The starting design was a nanobody set against a gamma-glutamylcyclotransferase family protein from Cellvibrio, lying across a patch of helices and loops with all three CDRs and part of its framework.

Target sequence: MITDLLFVYGTLRRDCPNGAHPQYLAGAEFITSAQVRGKLYRVSYYPALVLDDGGWVQGEIYRLHNEQQLARLDAYEECTYPASPEQEYQRCVINAQTANGETFKVWVYAWQRPLENLPLIASGDFLNP

Starting nanobody: DVQLVESGGGLVQPGGSLRLSCAYSGSFTRFMLVDWYRQAPGKERELVAGIVLSRRLKADSTNYADSVKGRFTISRDSAKNTVYLQMNSLKPEDTAVYYCNALVKNDTGQENYWGQGTQVTVSS

Backbone model:
């Protein structure tokens, strides 16, 4: 793997109601809260991160056990690597940073479909919109 | 909603084989991920294998825990609404209650469903 760190910002976050964290990230090591450059949009019960220099999106960094945990996350996100154009998300590597400026190289599932009037989550925080 | 019933558990000698079945009722409109988990006494429930039944992706995507790779095979028969776990070359450490889980996504949310489990015992 290019990195064993994953940045999550939506239904995989630890405290997301009816989320997927218990099944897909149980046992993964929590590293830190962090943020990435981008904007957050509401798709439905789940959000879309659009990578962009004009905003910040809040999330959490976890260390994955192995490539099989990553493959299960791809299945959950309905994603291949590399992604096909029809998929909602692509998995890519970006930099995340903490409040004190520490940076991490992380996987993220970033939106790759047209936005089509999806509402902006102005706070950049899915759990505190 | 989705209901899950596991079957096929039992007692088998080391090196033997069993096939577990997870029969699901109900329907899904977008995506269902069916997993087998197992829980040995005094241990946490652990993932064994999973198979994706997606209307948006190919339905053949499978994954396995390292401890069972090459010995276990997950498959499905959509005509019978059943997911199978073929377990070969069984070892005493495979002894556990095996649970079927379905994660169902639809347009308004996602839900988890669990079966009640089936016991597998590998002992001489």
């Amino acid at each position: 793997m290019i990195t064993d760190l994953l940045f999550v910002y939506g239904t995989l976050r630890r405290d997301c109601p009816n989320g997927a964290h218990p099944q897909y990230l149980a046992g993964a090591e929590f590293i830190t809260s962090a943020q990435v450059r981008g904007k957050l949009y509401r798709v439905s019960y789940y959000p879309a991160l659009v990578l962009d220099d004009g905003g910040w999106v809040q999330g959490e960094i976890y260390r994955l056990h192995n490539e099989q945990q990553l493959a299960r996350l791809d299945a959950y996100e309905e994603c291949t690597y590399p992604a096909s154009p029809e998929q909602e998300y692509q998995r890519c590597v970006i930099n995340a940073q903490t409040a004190n400026g520490e940076t991490f190289k992380v996987w993220v599932y970033a939106w790759q479909r047209p936005l089509e009037n999806l509402p902006l989550i102005a706070s950049g925080d899915f759990l505190n919109p | 909603d989705v209901q899950l019933v596991e079957s096929g558990g039992g007692l088998v000698q080391p090196g033997g084989s069993l096939r577990l079945s997870c029969a699901y009722s109900g329907s899904f409109t977008r995506f269902m991920l069916v997993d087998w988990y197992r829980q040995a006494p005094g241990k946490e429930r652990e993932l064994v294998a999973g198979i994706v039944l997606s209307r948006r992706l190919k339905a053949d995507s499978t994954n396995y825990a390292d401890s069972v790779k090459g010995r276990f095979t997950i498959s499905r028969d959509s005509a019978k609404n059943t997911v199978y776990l073929q377990m070969n070359s069984l070892k005493p450490e495979d002894t556990a209650v095996y649970y079927c889980n379905a994660l169902v996504k639809n347009d308004t949310g996602q839900e988890n469903y669990w079966g009640q489990g089936t016991q597998v015992t590998v002992s001489s």

The structures and outcomes that follow are all predictions, with no affinity measurement behind them. Residues are numbered sequentially along each chain, not by an antibody scheme.

On the loop side, binder R30 formed salt bridges with target E78 and E88, and R56 also paired with E88. On the helical side, binder D35 paired with target R72, while Y37, N101 and N112 hydrogen-bonded to target Q23. CDR3 laid L103, K105 and Q110 against target Y76. This design was the first template, and substitutions were always made on the current one.

F31W+D35Y+N101V underperformed the template badly in silico. Binder F31 had rested on target E78, D35 had paired with R72, and N101 had bonded to Q23. Tyrosine lacks the charge and valine the amide for those polar contacts, but the model could not place the variant reliably, and no single substitution could be blamed.

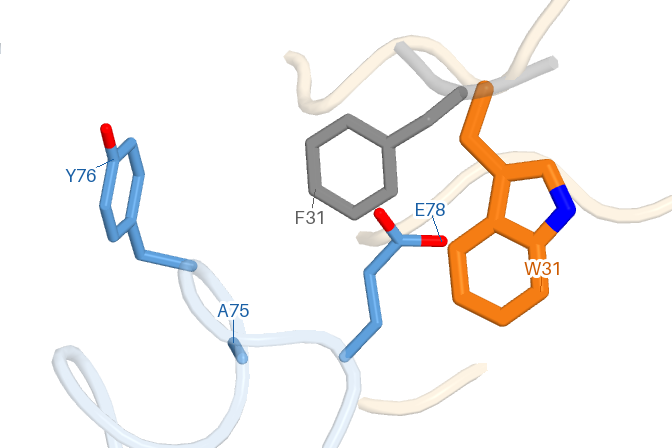
F31W, laid onto the earlier pose, near target A75, Y76 and E78, with the old side chain gray, the new one orange and target residues blue. In every panel, a dashed line is a polar contact in that particular model; some don't hold up in repeat predictions, and the text doesn't count them.

M32L+R56Y was far less likely to bind, by the model. M32 in CDR1 had no steady contact, whereas R56 in CDR2 had a salt bridge to target E88 that tyrosine cannot make. The pose became too uncertain to show which change mattered.

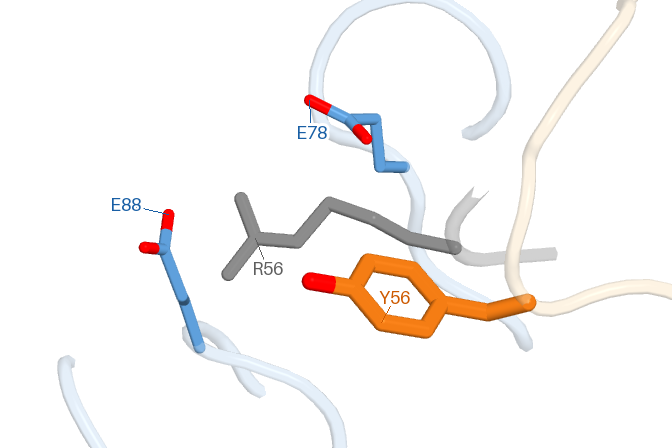
R56Y, laid onto the earlier pose, with target E78 and E88.

G109M+Q110T, in CDR3, also fell far short in silico. G109 had only grazed target Y45, but Q110 had lain against Y45 and Y76, hydrogen-bonding to Y76 and the N18 backbone. Threonine may be too short for that job, though no dependable pose emerged to confirm it.

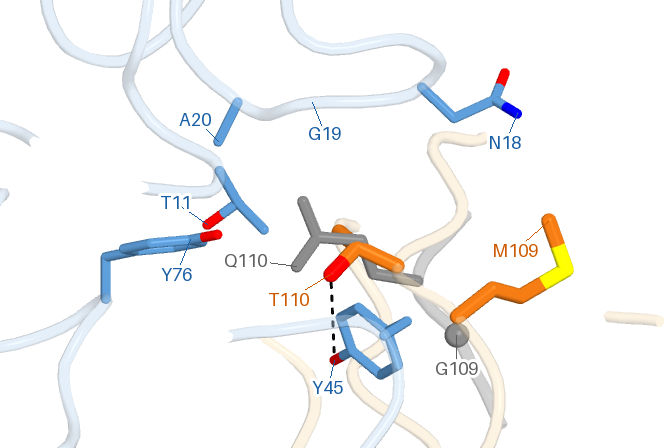
Q110T and G109M with target T11, N18, G19, A20, Y45 and Y76.

With F31I+R56Y+Q110P, predicted binding dropped steeply. The design gave up the ring on target E78, the charge facing E88 and the amide bonded to Y76 all at once, and its placement was unresolved.

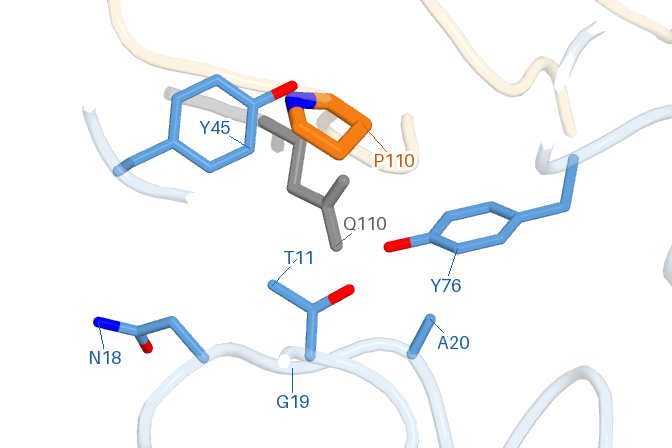
Q110P with target T11, N18, G19, A20, Y45 and Y76.

L33P+S54A+N101R underperformed by a wide margin in silico. Binder L33 had covered target Y24 and A75, S54 had brushed E78, and N101 had bonded to Q23. Proline could have distorted CDR1, or arginine crowded Q23, but without a trustworthy pose both were conjectures.

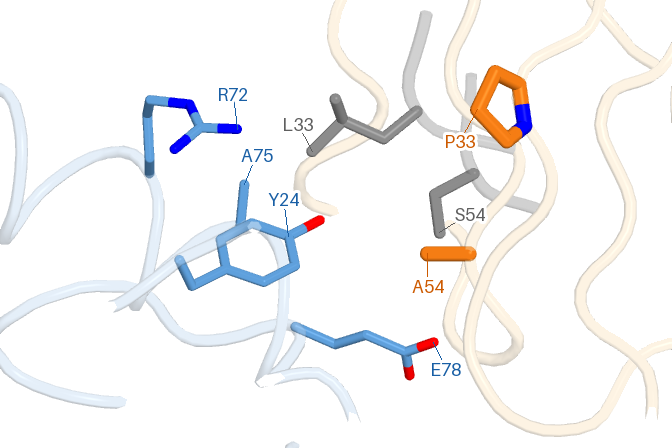
L33P and S54A with target Y24, R72, A75 and E78.

T108M left predicted binding about level. Threonine and methionine alike only skimmed target Y45 from CDR3. Binder Y37 gained a hydrogen bond to target R72 and Q110 lost its bond to N18, and the template was retained.

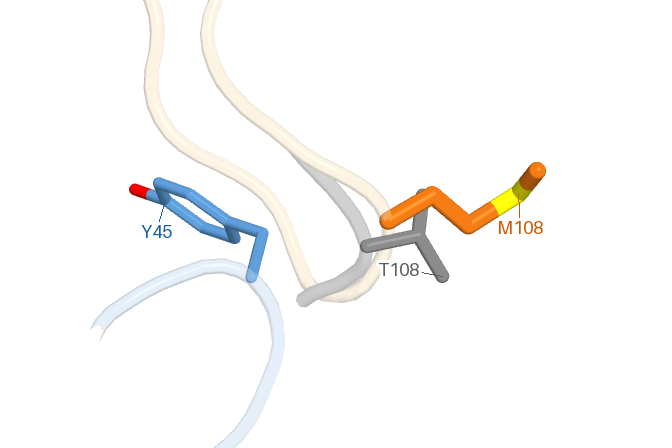
T108M beside target Y45.

L53V strongly outperformed the template in silico and replaced it. Neither side chain had a steady contact with the target, so the effect was presumably indirect, perhaps through the way a shorter, branched residue set the shape of CDR2. Binder F31 and L33 now reached target Y76, and R30 gained a hydrogen bond to Y45 while losing its salt bridge to E78. Q110 let go of N18.

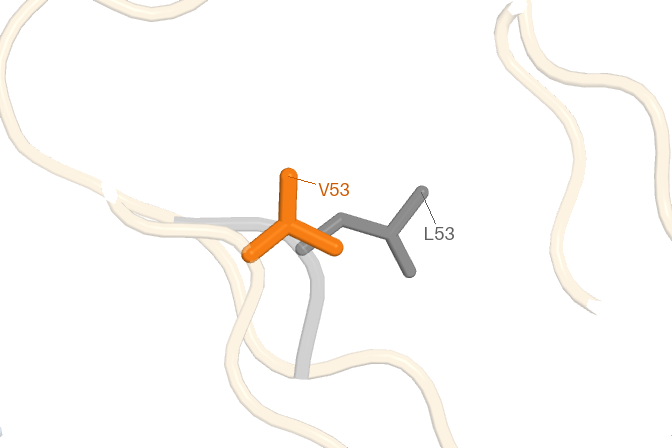
L53V, with no target residue close enough to be drawn.

R56Y alone was less likely to bind, by the model. In the new template, R56 had a salt bridge to target E78 and a hydrogen bond to the E86 backbone. Tyrosine still lay against both residues but made neither polar interaction, a plausible cost on this acidic loop. Binder F31 also lost touch with target Y76.

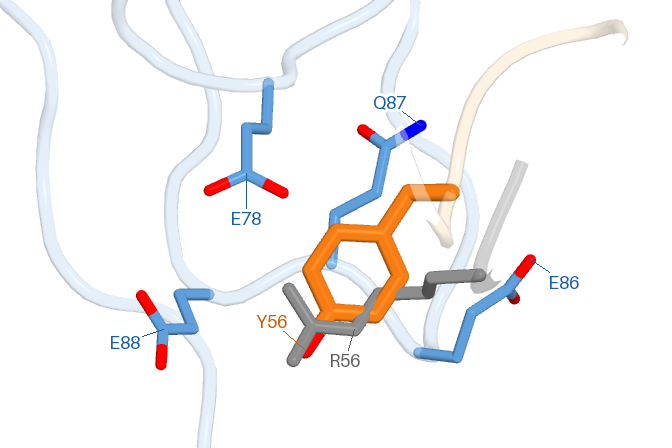
R56Y with target E78, E86, Q87 and E88.

M32L+R56Y, now on the V53 template, underperformed severely in silico. The pose shifted: L32 came against target E78, Y56 moved to S84, E86 and Q87, and binder R30 lost Y45, Y46 and E88, pairing with E78 instead. Since R56Y alone had cost less, M32L appeared to add harm, possibly by repositioning CDR1.

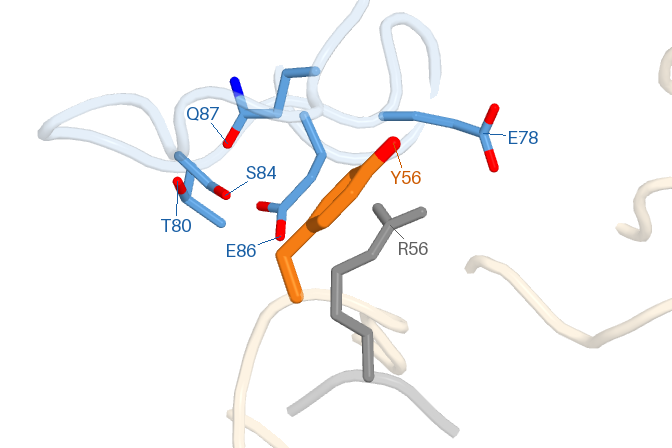
R56Y, with the old binder laid onto the new pose, near target E78, T80, S84, E86 and Q87.

T108G lowered the modelled likelihood of binding. Position 108 remained at the fringe of target Y45, while binder R56, in another loop, lost its packing against E78 and E86. The local contacts did not explain the result.

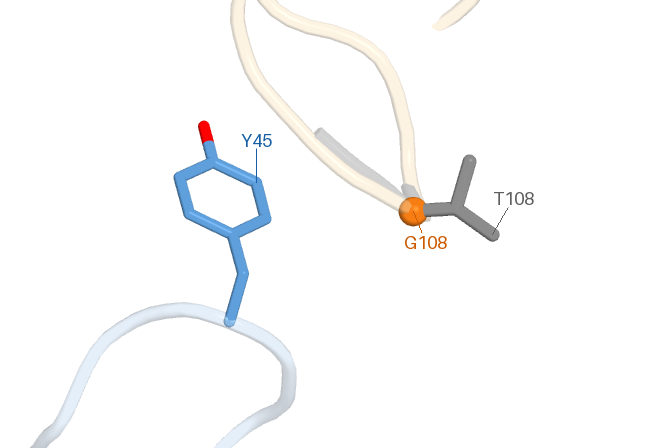
T108G beside target Y45.

F31L was much less likely to bind, by the model. The phenyl ring had lain against target Y76 and E78, and with leucine the binder had no well-defined placement. Leucine offers neither a flat face for the tyrosine nor a hydrogen bond for the glutamate, which may be why.

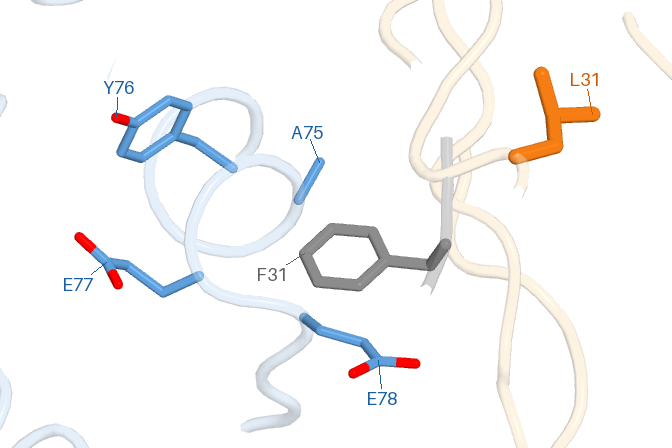
F31L, laid onto the earlier pose, with target A75, Y76, E77 and E78.

F31S+R56Y outperformed the template in silico and was carried forward. S31 traded the ring's packing for a hydrogen bond to target E78, and binder K105 gained a salt bridge to the same glutamate. Y56 gave up arginine's hold on E78 and lay along E86, Q87 and E88, with a backbone hydrogen bond to Q87 and another bond to E88. R56Y alone had hurt this template, so F31S made the difference in the presence of tyrosine. A small hydroxyl side chain probably opened E78 to new polar partners, making the arginine dispensable.

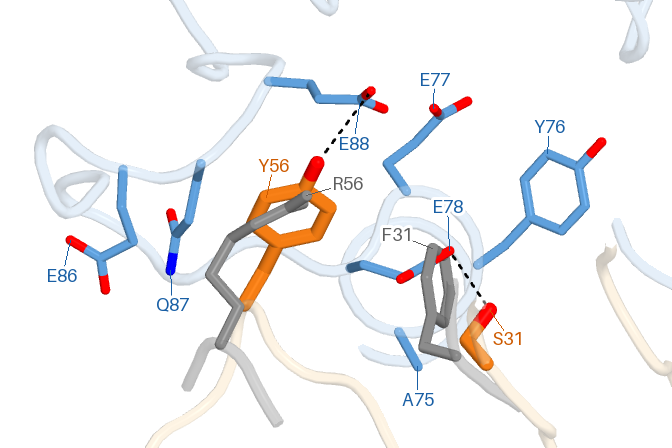
R56Y and F31S with target A75, Y76, E77, E78, E86, Q87 and E88.

K58G+T108G+E111Y performed about as well as the template in silico and was not adopted. Binder positions 58 and 111 had no steady contact before or after, and 108 stayed marginal to target Y45. Q110 lost a hydrogen bond to Y45 at no evident cost.

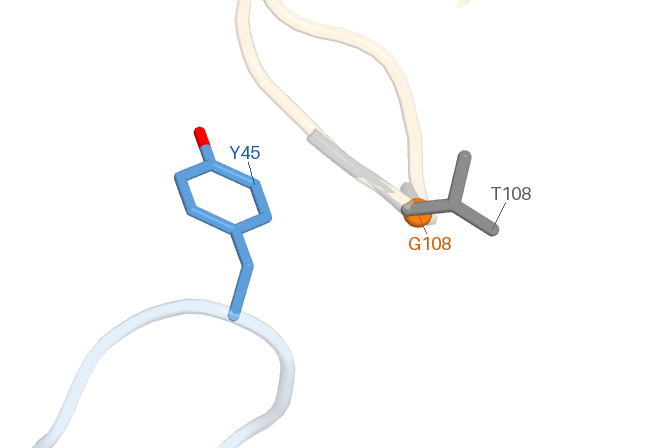
T108G next to target Y45.

Y56R+T108P underperformed in silico. Arginine recovered its salt bridge to target E78 and its bond to the E86 backbone but abandoned Q87, and binder S54 lost its contacts with E78. P108 merely grazed target S44 and Y45. This suggested that tyrosine suited position 56 better once S31 was present, although the proline may have contributed.

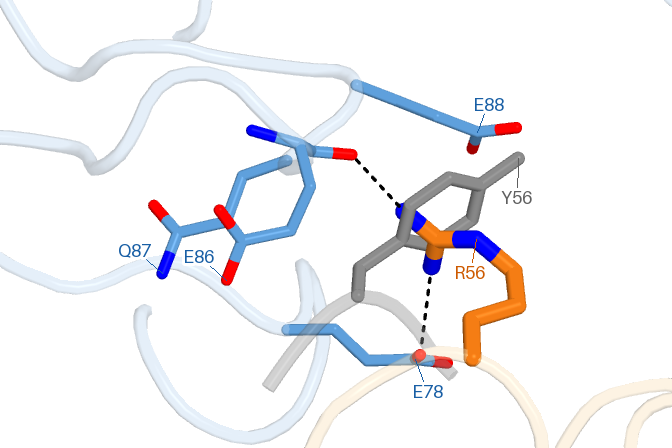
Y56R, with the old binder laid onto the new pose, near target E78, E86, Q87 and E88.

For S31R+Q110R+N112I, the model made binding far less likely. All three original residues had been hydrogen-bonded to the target: S31 to E78, Q110 to Y45 and Y76, and N112 to Q23. Isoleucine cannot replace an amide and the arginines may have been too long, but no credible pose remained to tell.

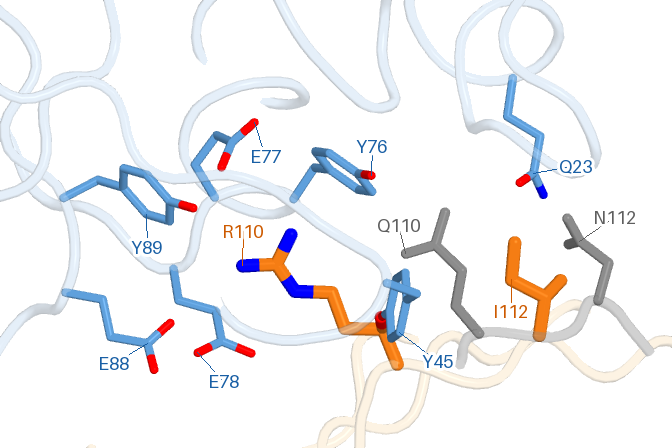
Q110R and N112I with target Q23, Y45, Y76, E77, E78, E88 and Y89.

D35W+K58G+E111Y outperformed the template in silico and took its place. In CDR1, W35 exchanged the salt bridge to target R72 for packing against Y24, R72 and A75, plus a hydrogen bond to Y24. An indole suits such a site, covering nonpolar helical surface while offering its NH as a donor. Binder L33 lost contact with A75, and Q110 its bond to Y45. G58 and Y111 still had no steady contact and had been part of a neutral design, so W35 was the likeliest source of the gain, though it was never tested alone.

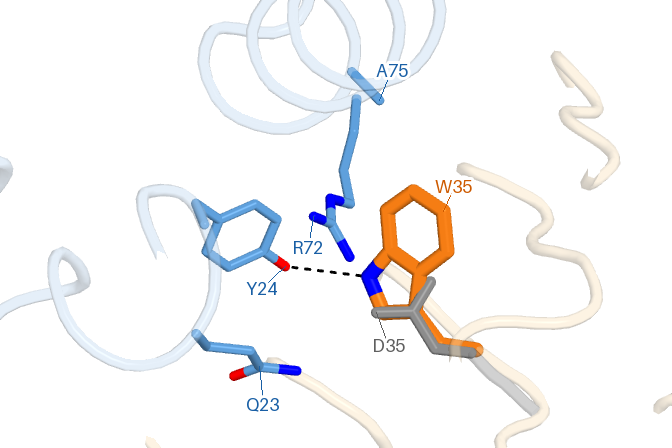
D35W with target Q23, Y24, R72 and A75.

R30N+S31D+Y56F fell well below the template in silico. Binder R30 had bonded to target Y46 and paired with E88, S31 had bonded to E78, and Y56 had lined E86 to E88. Removing a positive charge and adding a negative one beside these glutamates was probably unfavorable, but the pose was indeterminate and the loss of the tyrosine hydroxyl could not be judged separately.

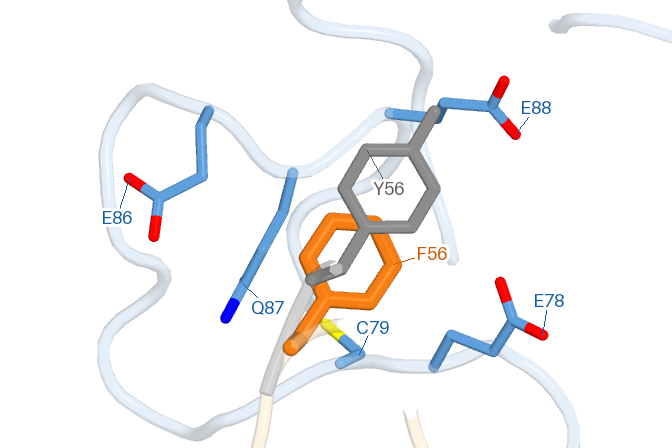
Y56F with target E78, C79, E86, Q87 and E88.

S31Q+L57H was much less likely to bind, by the model. Q31 kept the hydrogen bond to target E78 and added packing there, whereas H57 lost the leucine's contacts with E78 and C79. Binder S54, Y56 and W35 also lost packing, against target E78, E86 and A75 respectively. Either the larger residue at 31 or the missing leucine could have unsettled the interface.

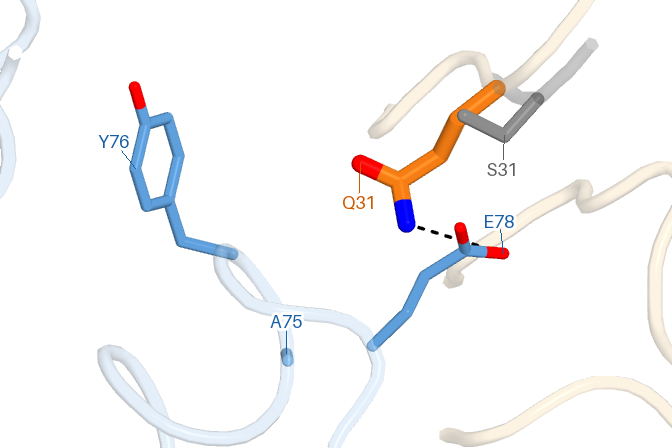
S31Q with target A75, Y76 and E78.

The best design overall therefore carried F31S+D35W+L53V+R56Y+K58G+E111Y. It far outperformed the starting nanobody in silico, with a confidently predicted interface.

Final nanobody: DVQLVESGGGLVQPGGSLRLSCAYSGSFTRSMLVWWYRQAPGKERELVAGIVVSRYLGADSTNYADSVKGRFTISRDSAKNTVYLQMNSLKPEDTAVYYCNALVKNDTGQYNYWGQGTQVTVSS

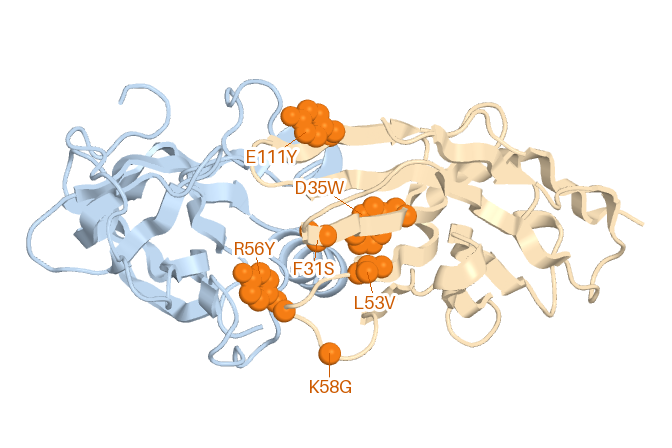
The final complex, with the target pale blue, the binder pale orange and side chains that differ from the start as orange spheres.

Against this target, the predictions favored polar partners for the acidic loop and broad packing on the helices. Target E78 was best served by serines at binder 31 and 54 and lysine at 105, with L57 covering E78 and C79. R30 held target E88 and Y46, and tyrosine at 56 suited E86 to E88, but was favored only alongside S31. On the helices, the model preferred a design with tryptophan at 35 against target Y24, R72 and A75, flanked by binder L47 and V52. Binder L33, L103 and Q110 surrounded target Y76, while Y37, N101 and N112 supplied hydrogen bonds to Q23. Behind the interface, valine at 53 gave a large predicted gain.

The predictions disfavored leucine at 31 and, at least alongside Y56, at 32. Designs that replaced R30, L33, L57, N101, Q110 or N112 all fared badly, though always with other substitutions present, so these are best kept as a precaution. Changes at the peripheral position 108 brought no predicted benefit.